# Designing a nanobody against a bHLH30-like transcription factor

The target is transcription factor bHLH30-like from Chenopodioideae, possibly one domain of it.

Target: MPKNMELCWKSLGQVRESPISESKKGEIIKTPERFGKKDSSERKNSAALRNHCEAERRRRERINGHFSTLRDFLPCTDKMDKATLLAKVITQVRVLKKQAIEASKGLLVPTDADEVTVEPYNDDDIADDSLAFRVSICCHYRPEVIPDIRQTINDLKLNINKADISTLEGRVKNVLIVTGYKEDIGGDDKIERFSKCIHGALCSVLDKISASEESLATTMFPNKRRKVSCFESSTSTPSL

Starting nanobody, numbered sequentially: EVQLVESGGGLVQAGGSLRLSCVASGIDILSSVLAWYRQPPGNERDWVATISRTTTNPADSVKGRFTVSRDNAKNTLYLQMNSLEPEDTATYYCWDVHRDIWGQGTLVTVSS

The predicted pose of the binder on its target:
Amino acid sequence: MPKNMELCWKSLGQVRESPISESKKGEIIKTPERFGKKDSSERKNSAALRNHCEAERRRRERINGHFSTLRDFLPCTDKMDKATLLAKVITQVRVLKKQAIEASKGLLVPTDADEVTVEPYNDDDIADDSLAFRVSICCHYRPEVIPDIRQTINDLKLNINKADISTLEGRVKNVLIVTGYKEDIGGDDKIERFSKCIHGALCSVLDKISASEESLATTMFPNKRRKVSCFESSTSTPSL
Amino acid sequence: EVQLVESGGGLVQAGGSLRLSCVASGIDILSSVLAWYRQPPGNERDWVATISRTTTNPADSVKGRFTVSRDNAKNTLYLQMNSLEPEDTATYYCWDVHRDIWGQGTLVTVSS
């Protein structure tokens, strides 16, 4: 009876062990009022128990408010129990994800993951004496992102030939074609080594952006951290 | 004509420090994009850090421990290596990125 049968547990426990497919809304959610029979709350401190019960009531009210909001989004859900409602929400989320993937085909769409990729670029428009790279950078939007990327490319003595930039939900994705002069030696090894230098320099831009986000997040939400991952996507493009 | 010569390698205990030098001739390092690479025994060359006109960019694996700098009067690039670990054992090379010119390398051995 420990966790499931505490007075406050009935209000909370419905969250994890509650029957799932009950269609009666509202009332069945409140697991039987057994805590009301426990008048022997003279345990060691009834005041502390009452404080816990009040805190759990407020938490439960917040949770029920969220369910009410979900019912407003989905038609004809007023009579569904919480388990059935959540199953329908999950189904709807899956449908929306599929639709979003289909709608975004052929579009440049930022994702939630920070990334830097650098790949060799070959096209008939690139002069034979030029090295070219396709660079993709996805991160949180900040006003300094585009200037910092431009400065980084310039510092590497590269030129931006083409830029495609998109934003979505506070995220930005840049896809650039950058070019540099190709000395006549070159081997495929130079292209790969240069790619690592470009990749590393652009990862430094992302580190700067993430540090700014952590500073803001630390100010507003202490101890909350986001990891910047400069995952080697360029090495995971084996297409060959 | 263009030449890069590394020096300063040697044997050092884990946790120790070492400073590598790369002396350039035939180019001006201030206007060049240069990089440090290292080749661990039996492995491929691995990027360590890049220095350009206005910035330095160390690899994540050495960030905070290695510092790149230059002395324009001596036309020399430096790699200051602190808190060395056995995994830092490698031959270290200086590379002119655009000209694709390497030095001969300098061996660094970090004993545990």
């Amino acid at each position: 009876m420990p966790k499931n049968m505490e007075l406050c547990w009935k209000s909370l426990g419905q969250v994890r062990e509650s029957p799932i497919s009950e269609s009666k809304k509202g009332e069945i959610i409140k697991t039987p009022e057994r805590f009301g029979k426990k008048d022997s709350s003279e345990r060691k401190n009834s005041a502390a128990l009452r404080n816990h019960c009040e805190a759990e009531r407020r938490r439960r009210e917040r949770i029920n408010g969220h369910f009410s909001t979900l019912r407003d989004f989905l038609p004809c859900t007023d009579k569904m129990d919480k388990a059935t409602l959540l199953a329908k929400v999950i189904t709807q989320v899956r449908v929306l994800k599929k639709q979003a993937i289909e709608a975004s085909k052929g579009l440049l769409v930022p994702t939630d993951a920070d990334e830097v990729t650098v790949e060799p670029y070959n096209d008939d428009d690139i002069a034979d004496d030029s090295l070219a790279f396709r660079v993709s950078i996805c991160c949180h939007y900040r006003p300094e992102v585009i200037p910092d990327i431009r400065q980084t490319i310039n510092d590497l003595k590269l030129n931006i030939n083409k830029a495609d930039i998109s934003t979505l939900e506070g995220r930005v994705k840049n896809v650039l074609i950058v070019t540099g002069y190709k000395e006549d030696i070159g081997g495929d090894d130079k292209i790969e080594r240069f790619s690592k230098c470009i990749h590393g320099a652009l990862c430094s831009v992302l580190d700067k952006i993430s540090a700014s986000e952590e500073s803001l997040a630390t100010t507003m939400f202490p101890n909350k951290r986001r990891k910047v991952s400069c995952f080697e996507s360029s090495t995971s493009t084996p297409s060959l | 004509e263009v030449q890069l010569v590394e020096s300063g390698g040697g044997l050092v205990q884990a946790g120790g420090s070492l400073r590598l030098s790369c002396v350039a001739s035939g180019i001006d390092i201030l206007s060049s994009v240069l990089a440090w690479y290292r080749q661990p025994p039996g492995n491929e060359r691995d990027w360590v850090a890049t220095i350009s006109r206005t910035t330095t960019n160390p690899a994540d694996s050495v960030k905070g421990r290695f510092t790149v700098s230059r002395d324009n009067a001596k036309n020399t690039l430096y790699l200051q290596m602190n808190s060395l670990e056995p995994e830092d054992t490698a031959t270290y090379y200086c590379w002119d990125v655009h000209r694709d010119i390497w030095g001969q390398g300098t061996l660094v051995t970090v004993s545990s």

All structures and binding effects here are computed rather than measured.

## The CDR loops and the target's helices

Problem: In the starting binder, our first baseline, T50 grazes target L156 and C197, S52 rests on target D155, and D100 contacts target K190 and salt-bridges R193. Is predicted binding enhanced by T50R+S52L+D100P?

Solution: No, greatly diminished. No reliable binding arrangement emerges. Proline cannot keep the salt bridge, and the two larger side chains may crowd the interface.

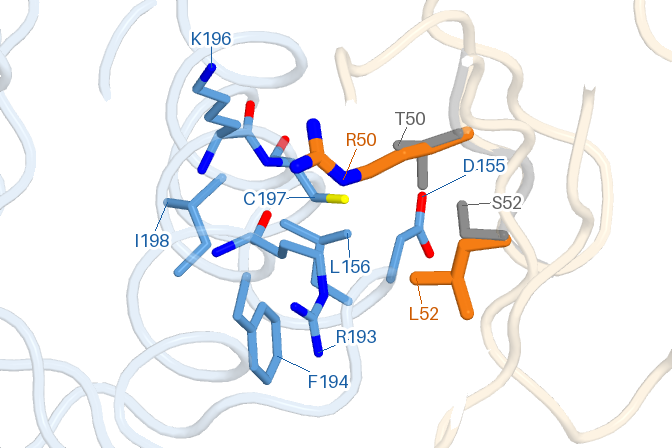
T50R and S52L overlaid on the baseline near target D155, L156 and C197, with old side chains gray, new ones orange and target residues blue. Only one of the repeated predictions is pictured each time, with dashes for its possible hydrogen bonds; some don't hold up in repeat predictions, and the text doesn't count them.

Problem: Binder V33 lies against target L156 and K157, W95 against K190, R193 and F194, and R99 brushes E183. Evaluate V33Q+W95S+R99H: better binder, worse binder, or equivalent?

Solution: A much worse binder, by prediction. The nanobody docks differently, with Q33 on target L108 and neither S95 nor H99 holding a contact. Losing two hydrophobic side chains plausibly undermines the original site.

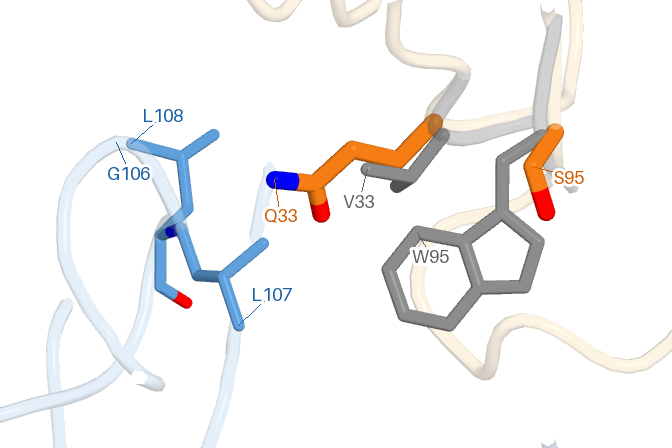
V33Q and W95S near target G106, L107 and L108, with the baseline overlaid on the variant.

Problem: Binder S52 rests on target D155, and T54 hydrogen-bonds to it. Is the effect of S52T+T54E on predicted affinity enhancing, neutral, or detrimental?

Solution: Enhancing, and this variant becomes the baseline. Both new residues lie against D155. Binder W47 gains contact with target C197, while S31 loses its backbone hydrogen bond to target K157. Threonine's extra methyl may improve the fit, but the contacts do not explain why glutamate is accepted beside an aspartate.

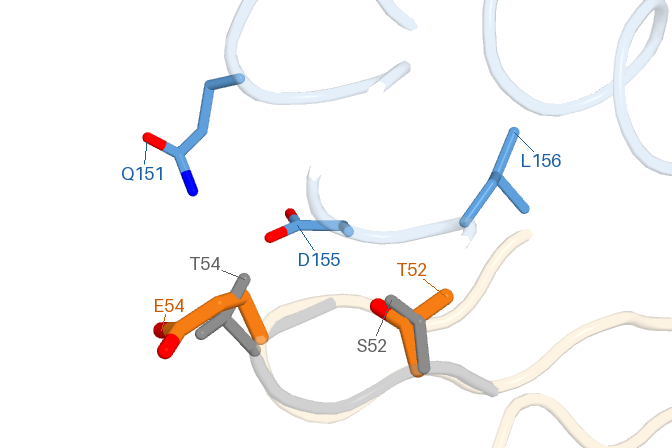
S52T and T54E beside target Q151, D155 and L156.

Problem: Binder N57 touches target A201 and hydrogen-bonds to S204, and R99 brushes E183. Binder H98 contacts target K157 and F194, and hydrogen-bonds to the L156 backbone and, through its own backbone, to K190. If you introduce N57A+H98Y+R99G, does predicted binding go down?

Solution: No, it goes up, and all three mutations carry forward. Y98 hydrogen-bonds to the backbones of target L156 and K157 and nestles against K157, D184, I185 and F194. A57 meets target G200, and G99 has no lasting contact. Binder S31 regains its bond and T50 gains one to the target C197 backbone, though W47 loses C197 and W95 loses F194. Tyrosine's longer reach is a plausible cause, but no variant isolates it.

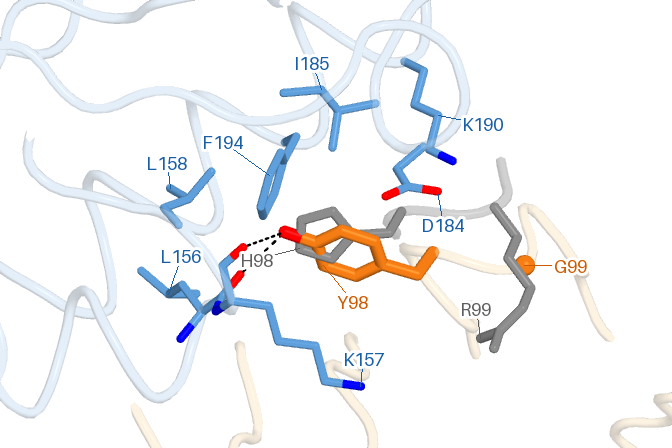
H98Y and R99G among target L156, K157, D184, I185 and F194.

Problem: Binder T56 only skims target S204. Does T56L make this a better binder in the model?

Solution: Yes, it does, and it joins the baseline. L56 has no persistent target contact, but binder E54 gains a backbone hydrogen bond to target D155. The benefit may be indirect, through the shape of CDR2.

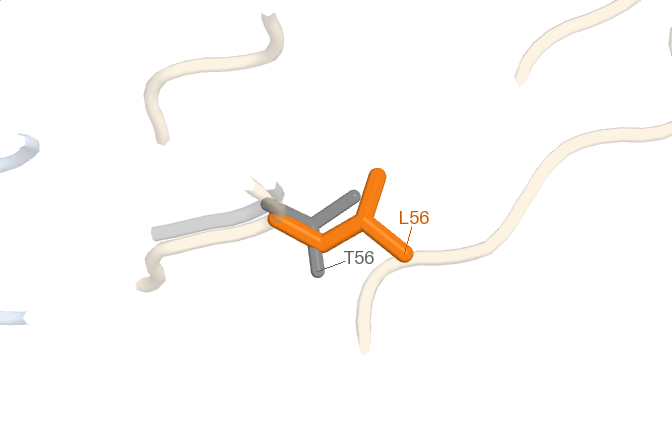
T56L, with no target residue close enough to be drawn.

## The surface around target F194 and C197

Problem: Binder A35 grazes target C197, E54 bonds through its backbone to D155, and V97 contacts F194 and bonds through its backbone to K190. Is predicted binding enhanced by A35P+E54R+V97I?

Solution: No, sharply diminished. R54 salt-bridges target D155 and touches Q151, P35 presses on C197, and I97 keeps F194. But the binder shifts, gaining some contacts while losing the S31 and T50 hydrogen bonds and T55's contact with target A201. Proline may distort the strand at 35, outweighing an attractive charge pair.

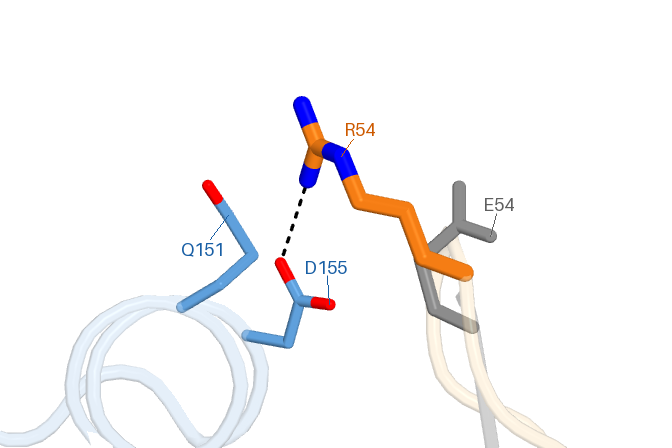
E54R beside target Q151 and D155.

Problem: Binder T50 bonds to the target C197 backbone, W95 lies along K190 and R193, and Y98 spans L156, K157, D184, I185 and F194. Evaluate T50A+W95L+Y98I: better, worse, or equivalent?

Solution: Predicted to be far worse, with no dependable placement on the target. Two aromatic rings and the hydroxyls at 50 and 98 vanish together, so retaining hydrophobic character is apparently not enough.

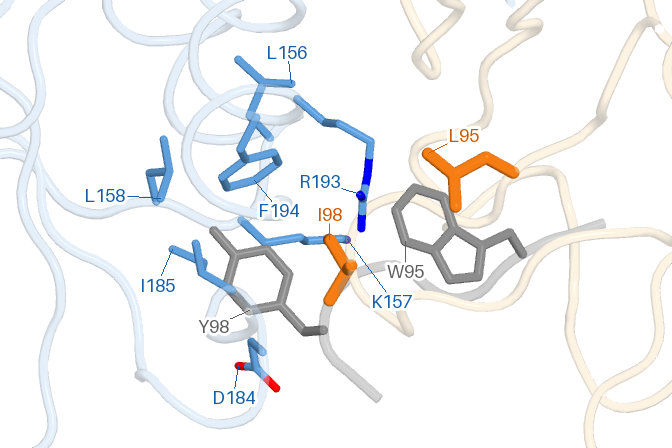
W95L and Y98I near target L156, K157, I185, R193 and F194.

Problem: Binder S31 bonds through its backbone to target K157, and W95 lies along K190 and R193. Classify the predicted effect of S31P+W95F: enhancing, neutral, or detrimental?

Solution: Strongly detrimental. P31 keeps the bond, but F95 retains only R193. The binder shifts, and although E54 settles against target D155, Y37, T50 and V97 lose their hydrogen bonds. The smaller ring may support the interface less well, though the proline could also be responsible.

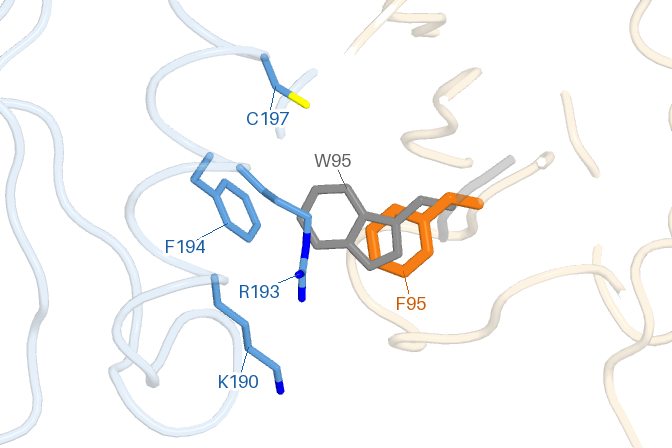
W95F near target K190, R193, F194 and C197.

Problem: Binder T50 bonds to the target C197 backbone, T52 sits on D155 and L156, and Y98 reaches from L156 to F194. With T50P+T52I+Y98S, does predicted binding go down?

Solution: Yes, it drops steeply, and the model cannot place the binder with confidence. Proline lacks threonine's hydroxyl, and serine is probably too short to replace tyrosine.

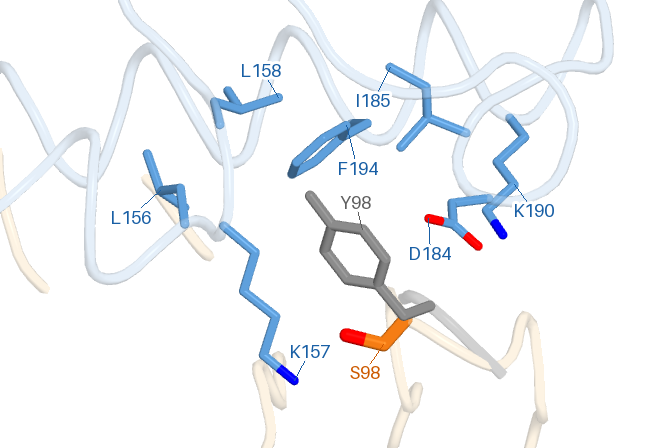
Y98S overlaid on the baseline near target L156, K157, D184, I185 and F194.

Problem: Binder A35 makes only slight contact with target C197. Does A35I make this a better binder in the model?

Solution: No, a far worse one, with no trustworthy complex. This single mutation suggests there is little room here, consistent with the earlier proline variant. A light contact need not mean an empty pocket.

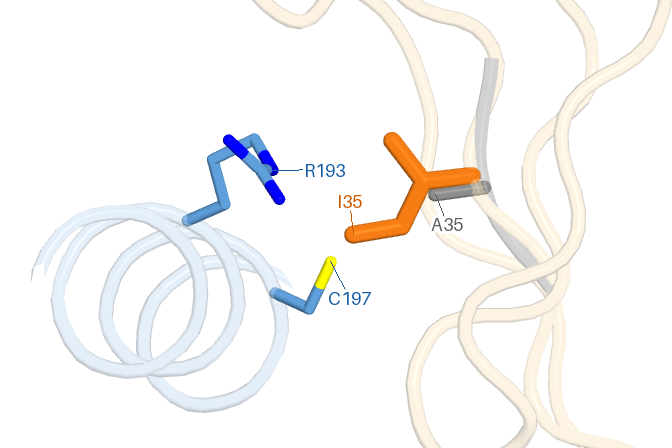
A35I overlaid on the baseline near target R193 and C197.

## CDR2 and its neighbors along the target helix

Problem: Binder V33 contacts target L156 and K157, A57 skims G200, A201 and S204, and W95 lies along K190 and R193. Is predicted binding enhanced by V33T+A57V+W95I?

Solution: No, greatly diminished, and no convincing arrangement is found. Added polarity at 33, added bulk at 57 and the missing ring at 95 could each contribute.

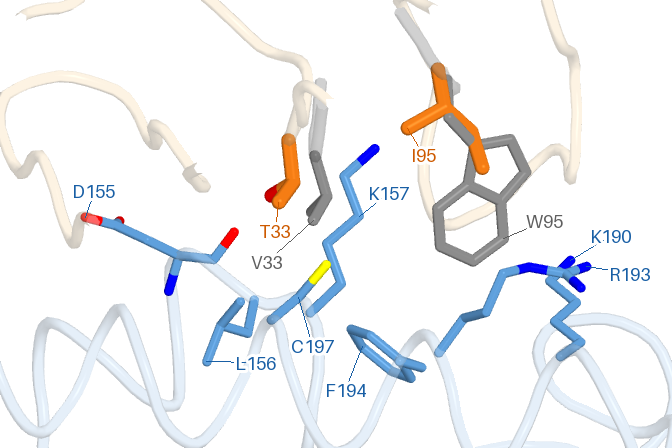
V33T and W95I overlaid on the baseline near target L156, K157, K190 and R193.

Problem: Binder A57 sits lightly against target G200, A201 and S204. Evaluate A57T: better, worse, or equivalent?

Solution: A worse binder, by prediction, even though T57 touches target S204 and hydrogen-bonds to it. The contacts do not explain the loss. A branched side chain may fit awkwardly against this helix.

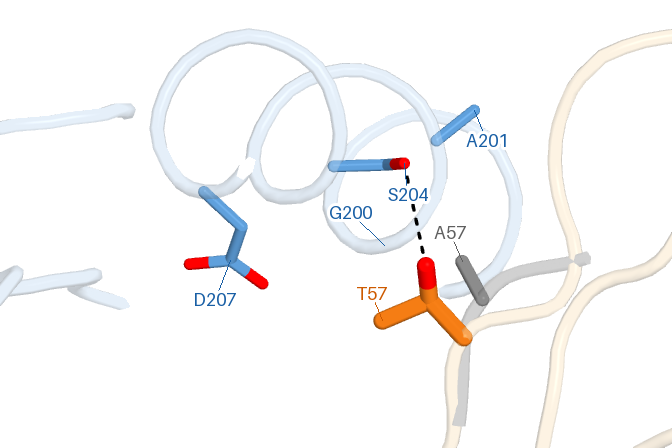
A57T beside target G200, A201, S204 and D207.

Problem: Binder T50 bonds to the target C197 backbone, T55 rests on A201, and W95 lies along K190 and R193. Is the predicted effect of T50S+T55K+W95Y enhancing, neutral, or detrimental?

Solution: Strongly detrimental, leaving no credible docking. Serine keeps a hydroxyl and tyrosine a ring, so exact shape may matter, or the long lysine may not suit its place by A201.

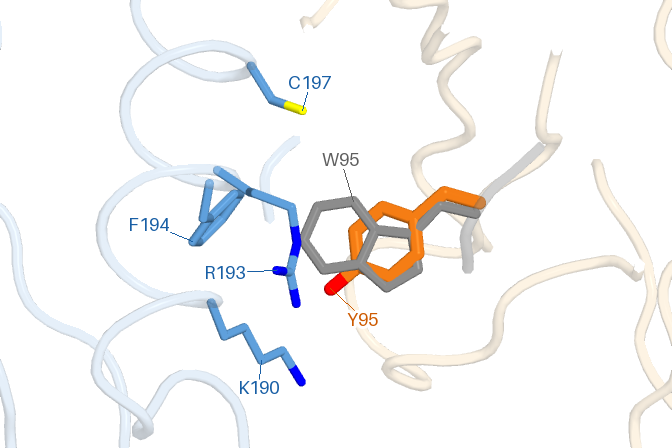
W95Y overlaid on the baseline near target K190, R193, F194 and C197.

Problem: Binder A57 skims target G200, A201 and S204, while V97 contacts F194 and bonds through its backbone to K190. If you introduce A57Y+V97R, does predicted binding go down?

Solution: Yes, it falls a long way, and the binder's position becomes uncertain. Tyrosine probably crowds the helix, and arginine would bring positive charge near target K190 and hydrophobic F194.

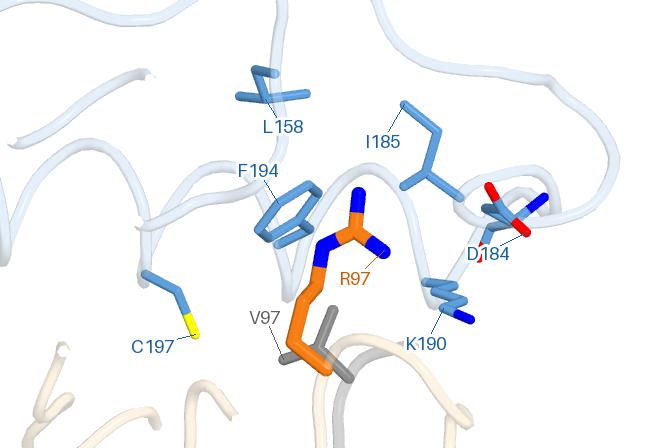
V97R overlaid on the baseline near target I185, K190, F194 and C197.

## What this target wants

The best design carries S52T+T54E+T56L+N57A+H98Y+R99G. It is predicted to bind far better than the start, with a confidently modelled interface.

Final nanobody: EVQLVESGGGLVQAGGSLRLSCVASGIDILSSVLAWYRQPPGNERDWVATITRETLAPADSVKGRFTVSRDNAKNTLYLQMNSLEPEDTATYYCWDVYGDIWGQGTLVTVSS

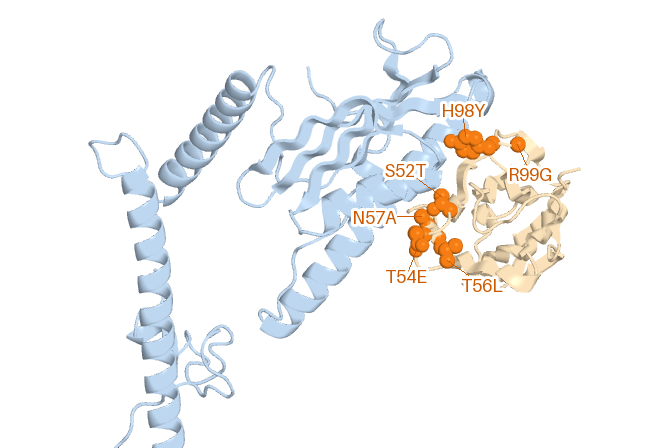
The final complex, with the target pale blue, the binder pale orange and side chains that differ from the start as orange spheres.

The predictions favor large aromatics in the binder's CDR3: W95 along target K190 and R193, and Y98 reaching L156, K157, D184, I185 and F194. Every variant replacing either fares much worse, though always alongside other mutations. Compact hydrophobic V33 and V97 cover target L156 and F194, respectively, and T50 offers a hydroxyl to the C197 backbone.

In CDR2, the favored design places T52 and the E54 backbone against target D155, T55 on A201, and leucine at 56 without steady contact. Binder Y37, W47 and W102 line the target's R193 to G200 stretch, while binder D100 and K63 salt-bridge target R193 and D207.

Above all, the predictions favor keeping alanine at binder positions 35 and 57. Avoid adding bulk there, and avoid trading an established fit for one new hydrogen bond or salt bridge.